Engineer: The target is a bacterial DUF2442 domain-containing protein: MTHPIYKILSIKIIAPYTLELMFDDNTVKKIDFRNILHGEMFTPLKDLKLFNQVKIDPEVFTIVWPNGADFDPALLHDWEKHEKELVERLTLKDSIT

The starting nanobody, numbered sequentially along its chain, is: AVQLQASGGGFVQPGGSLRLSCAASGFTFDLYAMGWFRQAPGKEREFVSYISGLTGATYYEDSVKGRFTISRDNSKNTVYLQMNSLRAEDTATYYCAAGDLTGFGFYEYKYSYWGQGTQVTVSS

Predicted structure:
Amino acid sequence: MTHPIYKILSIKIIAPYTLELMFDDNTVKKIDFRNILHGEMFTPLKDLKLFNQVKIDPEVFTIVWPNGADFDPALLHDWEKHEKELVERLTLKDSIT
Amino acid sequence: AVQLQASGGGFVQPGGSLRLSCAASGFTFDLYAMGWFRQAPGKEREFVSYISGLTGATYYEDSVKGRFTISRDNSKNTVYLQMNSLRAEDTATYYCAAGDLTGFGFYEYKYSYWGQGTQVTVSS
Repeated sequence: MTHPIYKILSIKIIAPYTLELMFDDNTVKKIDFRNILHGEMFTPLKDLKLFNQVKIDPEVFTIVWPNGADFDPALLHDWEKHEKELVERLTLKDSIT
Repeated sequence: AVQLQASGGGFVQPGGSLRLSCAASGFTFDLYAMGWFRQAPGKEREFVSYISGLTGATYYEDSVKGRFTISRDNSKNTVYLQMNSLRAEDTATYYCAAGDLTGFGFYEYKYSYWGQGTQVTVSS
């Protein structure tokens, strides 16, 4: 079974580590990334200068950072459903490395 | 040591089916997305399918959509690729890989661990 492929059409930085994202289904999400800045890929984004270099990848229409960190848009689209488990798993990756 | 052991390949006639399996060990399976890539002789390795570790979302390359199904069983640390309606152009070595929990799994560089591959040959 496949999931819908959402596209992120725009990004707005609305506070430190907080992005407003607009999706192709007209959904708008405001997401605070502070609690997920763990693990090898996301810990470097604690540097706000690096975090603020987020952009939309024009081939797949998701957010990407210069270090290669990115998100499946479906995760961001349904953020409230997944945030708690994501924080848990990324924090666990810190302790495994 | 991290291991990804792909199996289930073989010879099959066009229109036939195969089920590939990839058993994982040496890492916490739930923390990874799992993907399948394939490489035909003389070609670059290309994306086939991936399944998110967090959301369970599944994605497919256009030419396999509707024919291939990716699934995972976290209790067995195993990812599967059910391949139906096989065509000659599906002939390739199929590789499973484990990669980034959060990202799109379309790109090879997102995957940290790779299996050795299993050969699929579709021939009349």

Analyst: All structures and outcomes here come from computational predictions of the interface, not from measurement.

Engineer: Rate T102H in the binder's CDR3: helps, hurts, or neutral?

Analyst: Neutral in the prediction, so the start remains the baseline. Histidine keeps threonine's packing against target F42 and F71 and its backbone hydrogen bond with D72, but loses target L75, L86 and the bond to D70's backbone. The pose shifts, and new backbone bonds from binder G103 and F104 to target D70 may compensate.

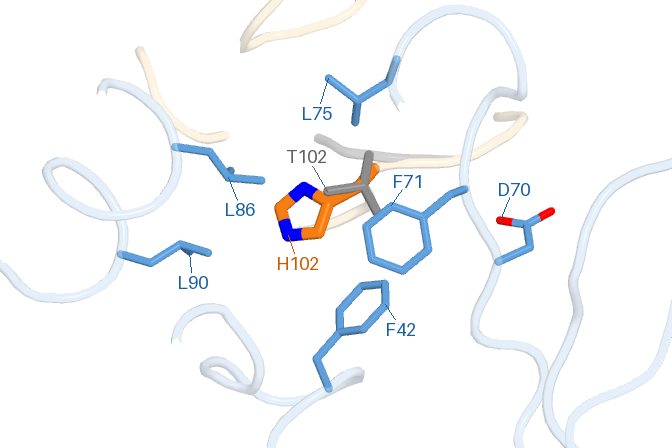
T102H, with the old side chain gray, the new one orange, and target residues including F42, D70 and F71 blue. Here and below, any dashes link polar atoms that lie close in one sampled model; the text counts only contacts that most of the models share.

Engineer: After T58Y in CDR2, how well does this binder bind?

Analyst: It is expected to bind about as well as before. Like threonine, tyrosine hydrogen-bonds to the backbone of target M1. It also lies against target M1, T2 and H3 and bonds to H3 through its backbone, while binder Y107 loses a hydrogen bond to target E59. The baseline stays.

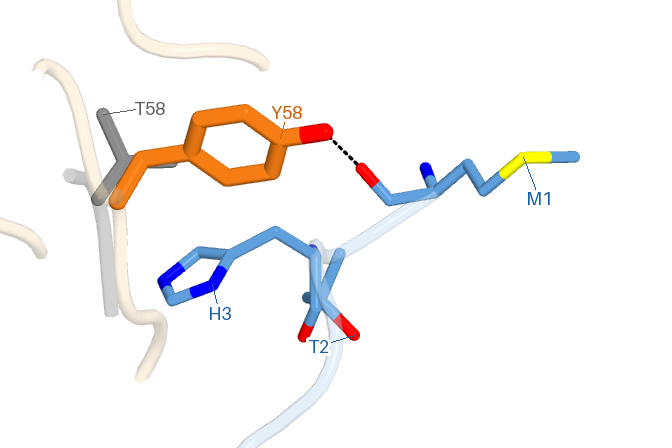
T58Y beside target M1, T2 and H3.

Engineer: Is binding better after L54I in CDR2, or not?

Analyst: Better, yes, in the prediction, and I54 enters the baseline. Both isomers touch target L75, L86 and R89, but isoleucine trades E85 for H82. Moving the branch closer to the backbone may fit this helical surface better while keeping the side chain hydrophobic.

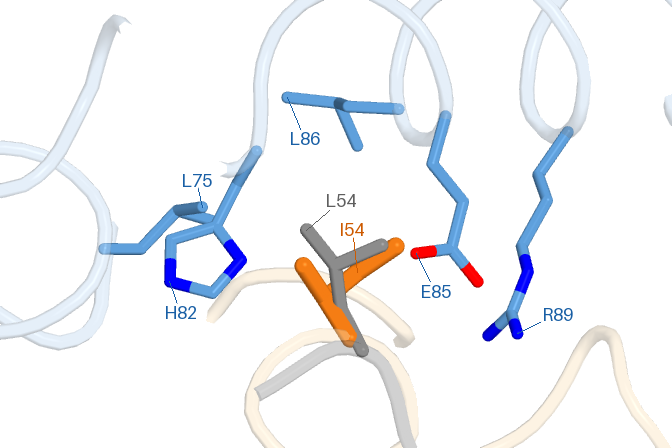
L54I among target L75, H82, E85, L86 and R89.

Engineer: What is the impact of Y107N in CDR3 on binding strength?

Analyst: Predicted strength is essentially unaffected. Tyrosine rests against target V60, whereas the smaller asparagine finds no lasting partner. That suggests this contact contributes little, though the baseline keeps Y107.

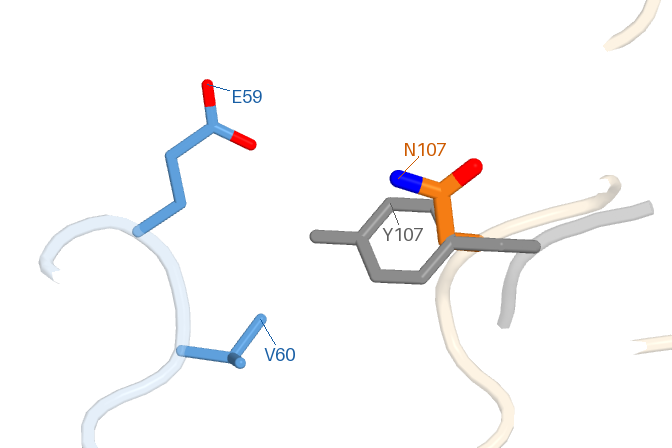
Y107N near target E59 and V60.

Engineer: Does Y32H in CDR1 help, hurt, or make no difference?

Analyst: It is predicted to be neutral and is not kept. Either ring only grazes target K93, so there seems little to gain or lose. Binder D100 is no longer close to the like-charged target D70, but no clear benefit follows.

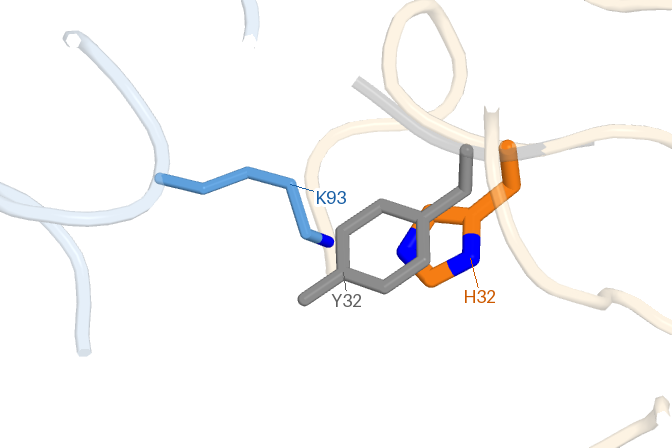
Y32H near target K93.

Engineer: How well does the design with S52Q in CDR2 bind?

Analyst: Better than before, according to the prediction. Serine makes no consistent contact with the target, while glutamine reaches far enough to lie against target D72. The added length plausibly fills empty space at the interface, although binder T102 loses touch with target L86. The baseline is now S52Q+L54I.

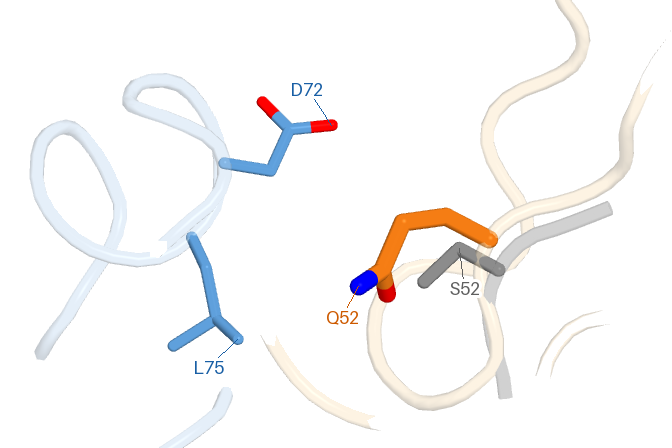
S52Q beside target D72 and L75.

Engineer: Is binding better after D30S in CDR1, or not?

Analyst: Not better; the computed result is about the same. This residue hydrogen-bonds to target R89 through its backbone, which serine does too. That probably explains why its negative charge is dispensable. The baseline keeps D30.

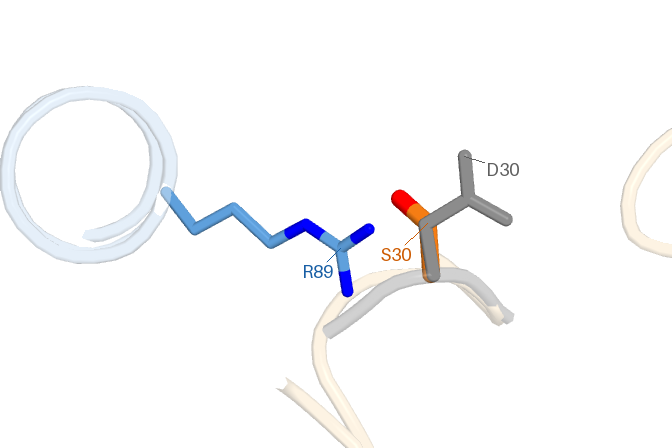
D30S beside target R89.

Engineer: Identify the impact of Q52R on binding strength.

Analyst: Predicted strength falls sharply, so Q52 stays. Glutamine sits against target D72, but the arginine design cannot be placed reliably on the target, leaving no contacts to interpret. A positive charge near aspartate sounds attractive, yet arginine may simply be too long for the space.

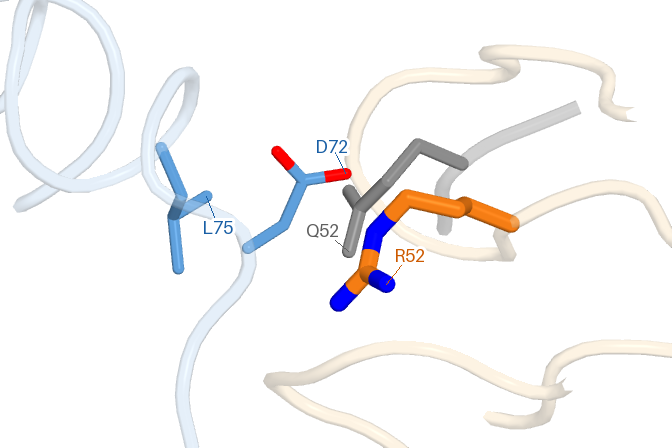
Q52R with target D72 and L75.

Engineer: How do you rate G53L in CDR2?

Analyst: It hurts predicted binding, and the baseline keeps glycine. The glycine backbone hydrogen-bonds to target R89, and leucine replaces that bond with packing against the same residue. Glycine can adopt backbone angles that other residues resist, which may be what positions the bond.

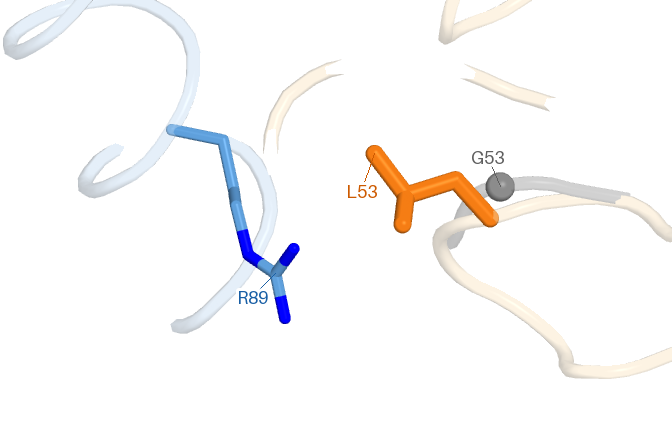
G53L beside target R89.

Engineer: After L31V in CDR1, how well does it bind?

Analyst: It is expected to bind less well than before. Leucine lies across R89, L92 and K93 on a target helix. Valine keeps L92 and picks up I96, but loses R89 and K93, perhaps because it is too short to span them. Binder Y50 also loses its hydrogen bond to target D72. The baseline retains L31.

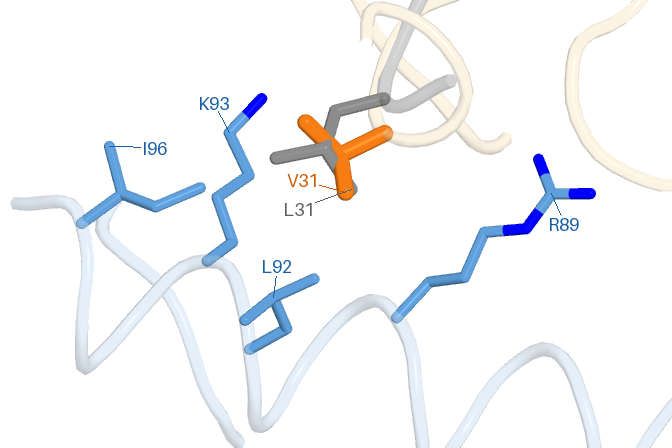
L31V against target R89, L92, K93 and I96.

Engineer: Is binding better after D100E in CDR3, or not?

Analyst: No, it is predicted to be worse, so the binder keeps D100. Aspartate sits near the like charge of target D70, whereas the longer glutamate forms a salt bridge with target K93. That looks like a favorable exchange, so the contacts do not explain the result.

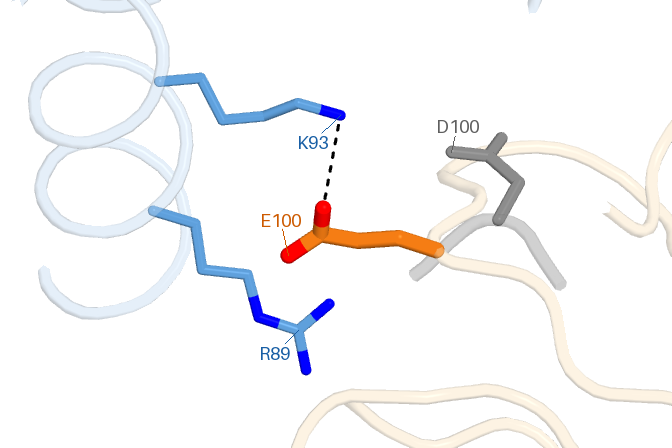
D100E near target R89 and K93, with the old binder laid onto the new pose.

Engineer: What does Q52H do to binding strength?

Analyst: Modelled strength increases. Histidine lies against target D72, as glutamine does, and binder T58 gains hydrogen bonds to target H3 through its backbone and side chain. The compact ring may fit the space better and help settle the rest of CDR2. The baseline becomes S52H+L54I.

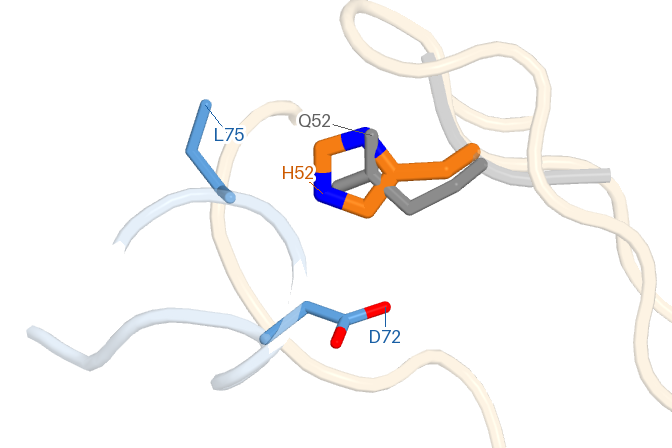
Q52H beside target D72 and L75.

Engineer: Rate T102M: helps, hurts, or neutral?

Analyst: It hurts badly in the prediction, and T102 stays. Methionine retains target F42, F71 and the backbone bond with D72, and adds L75 and L86, but loses threonine's hydrogen bond to the target D70 backbone. Histidine loses that bond without a penalty in the earlier design, so this alone is an unlikely cause. Accommodating the long methionine may disturb other regions: binder T28 and L31 lose target I96 and L92 respectively, and binder T58 loses its backbone bond to target H3.

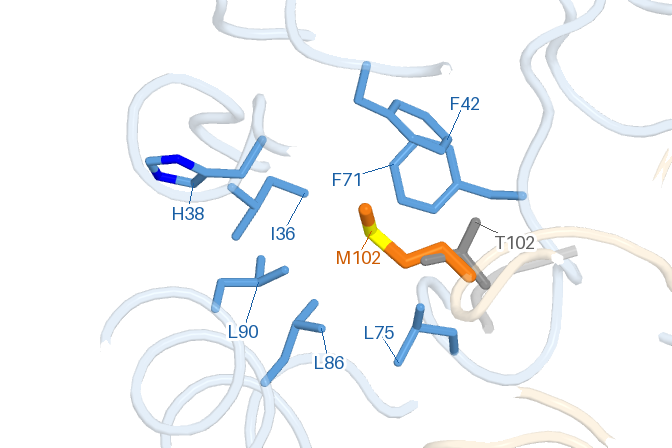
T102M among target residues including F42, F71, L75 and L86.

Engineer: With A33S in CDR1, how well does the binder bind?

Analyst: About as well as before, by the prediction. Neither alanine nor serine engages the target consistently, so the added hydroxyl gains no partner there. Binder T28 loses touch with target I96 at no evident cost. The baseline is unchanged.

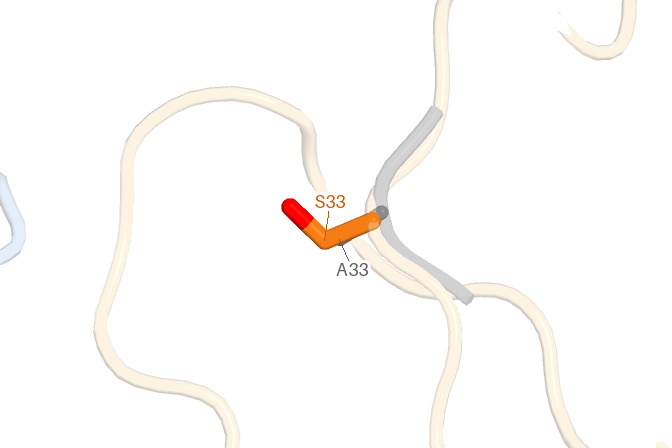
A33S, with no target residue close enough to be drawn.

Engineer: Is binding better after T58Y on the current baseline, or not?

Analyst: Not better; again it is predicted to be about the same. Here threonine hydrogen-bonds to target M1 and H3. Tyrosine keeps only the bond from its own backbone to H3 and adds packing against that residue. Packing may offset the lost polar contacts, and T58 stays in the binder.

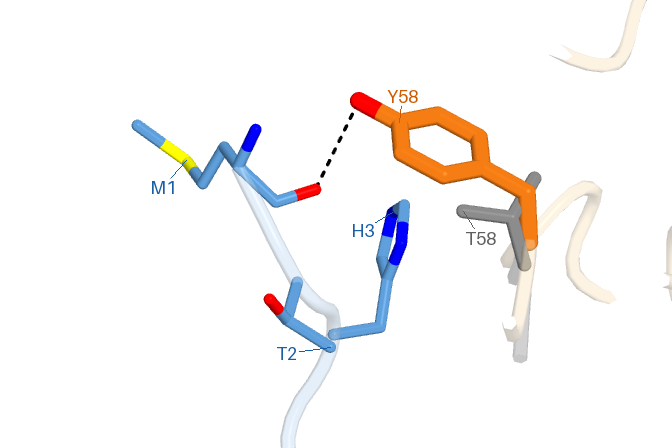
T58Y with target M1, T2 and H3.

Engineer: Identify the impact of L31N on binding strength.

Analyst: Computed strength drops steeply, so the baseline keeps L31. Leucine covers target R89, L92 and K93, but asparagine touches only R89. A polar amide is probably a poor match for target L92 and the hydrocarbon stem of K93. Taken with valine, this suggests the position needs both hydrophobicity and reach.

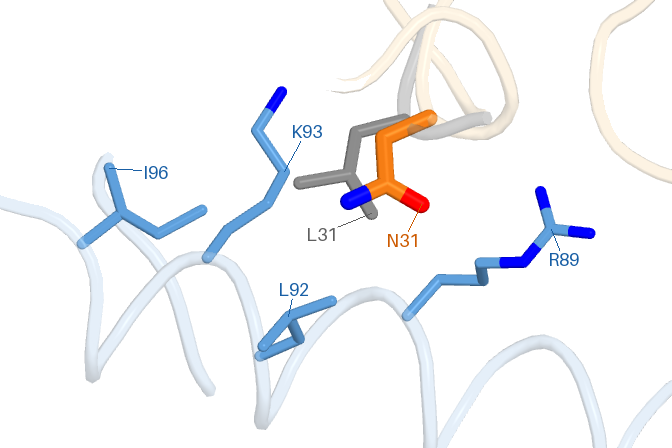
L31N beside target R89, L92, K93 and I96.

Engineer: Rate K110R in CDR3: helps, hurts, or neutral?

Analyst: It hurts expected binding, so the baseline keeps lysine. Both residues form a salt bridge with target D70. Binder T28 loses target I96, but that also happens in neutral designs. The contacts leave the drop unexplained, although preserving the charge is apparently not enough.

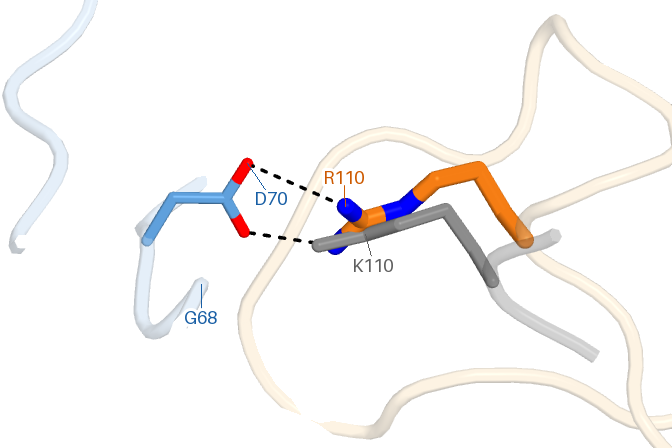
K110R near target G68 and D70.

Engineer: After G103Y in CDR3, how well does this binder bind?

Analyst: Far less well in the prediction, and G103 stays. Glycine only brushes target D70, F71 and D72, while tyrosine presses against target M41 and F42. Neighboring binder residues gain contacts, but farther away binder L31 loses target L92, and binder T58 loses its bond to target M1. Making room for the large ring may pull the other loops out of place.

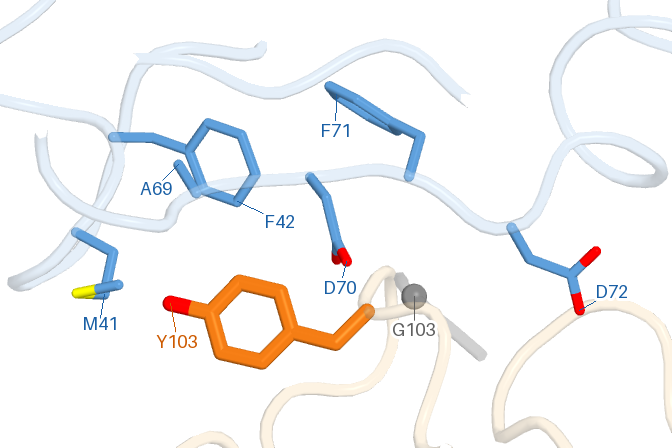
G103Y among target residues including M41, F42, D70, F71 and D72.

Engineer: Is binding better after Y59K in CDR2, or not?

Analyst: No, modelled binding is much worse, and the baseline keeps Y59. Tyrosine rests on target I5 and hydrogen-bonds to target D72. Lysine hardly reaches D72 despite its opposite charge, and binder T58 next door loses its bonds to target M1 and H3. The rigid ring probably both supplies packing and aims the hydroxyl, which a flexible charged chain cannot imitate.

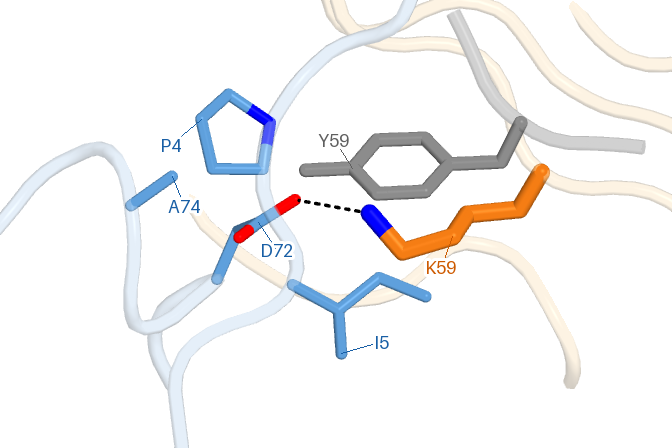
Y59K near target P4, I5, D72 and A74.

Engineer: Which design is best overall?

Analyst: S52H+L54I is predicted to bind far better than the start, with moderate confidence in its modelled interface. Its sequence is: AVQLQASGGGFVQPGGSLRLSCAASGFTFDLYAMGWFRQAPGKEREFVSYIHGITGATYYEDSVKGRFTISRDNSKNTVYLQMNSLRAEDTATYYCAAGDLTGFGFYEYKYSYWGQGTQVTVSS

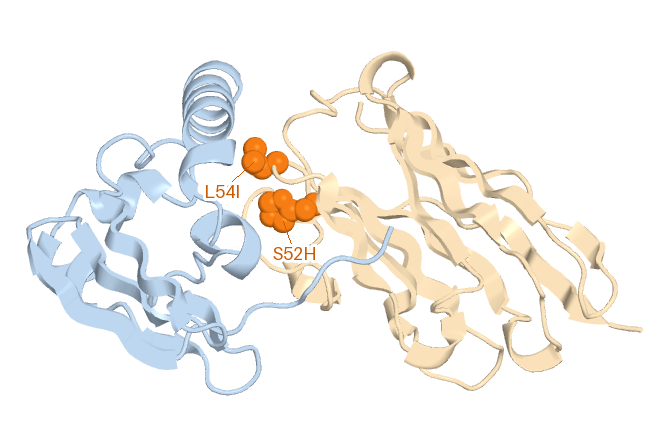
The whole final complex, with the target pale blue, the binder pale orange, and binder H52 and I54 as orange spheres.

Engineer: What does this target want from a binder?

Analyst: The predictions favor a close fit around two parts of the target. At the loop from target D70 to D72, binder Y50 and Y59 hydrogen-bond to D72, and position 52 does best with a medium-sized polar side chain against it, histidine ahead of glutamine and then serine. Binder T102 bonds to that loop's backbone and touches target F42 and F71, while lysine at binder 110 pairs with target D70. On the helical surface from target L75 to K93, the predictions favor hydrophobic side chains of a particular shape: isoleucine at binder 54 and leucine at 31.

They also favor keeping glycine at binder 53 and 103 and aspartate at 100, and avoiding arginine at 52 or 110, methionine at 102, lysine at 59, and a shorter or polar residue at 31. Binder positions 30, 32, 33, 58 and 107 tolerate the changes tried, without a gain. Extra packing or an opposite charge does not by itself improve predicted binding.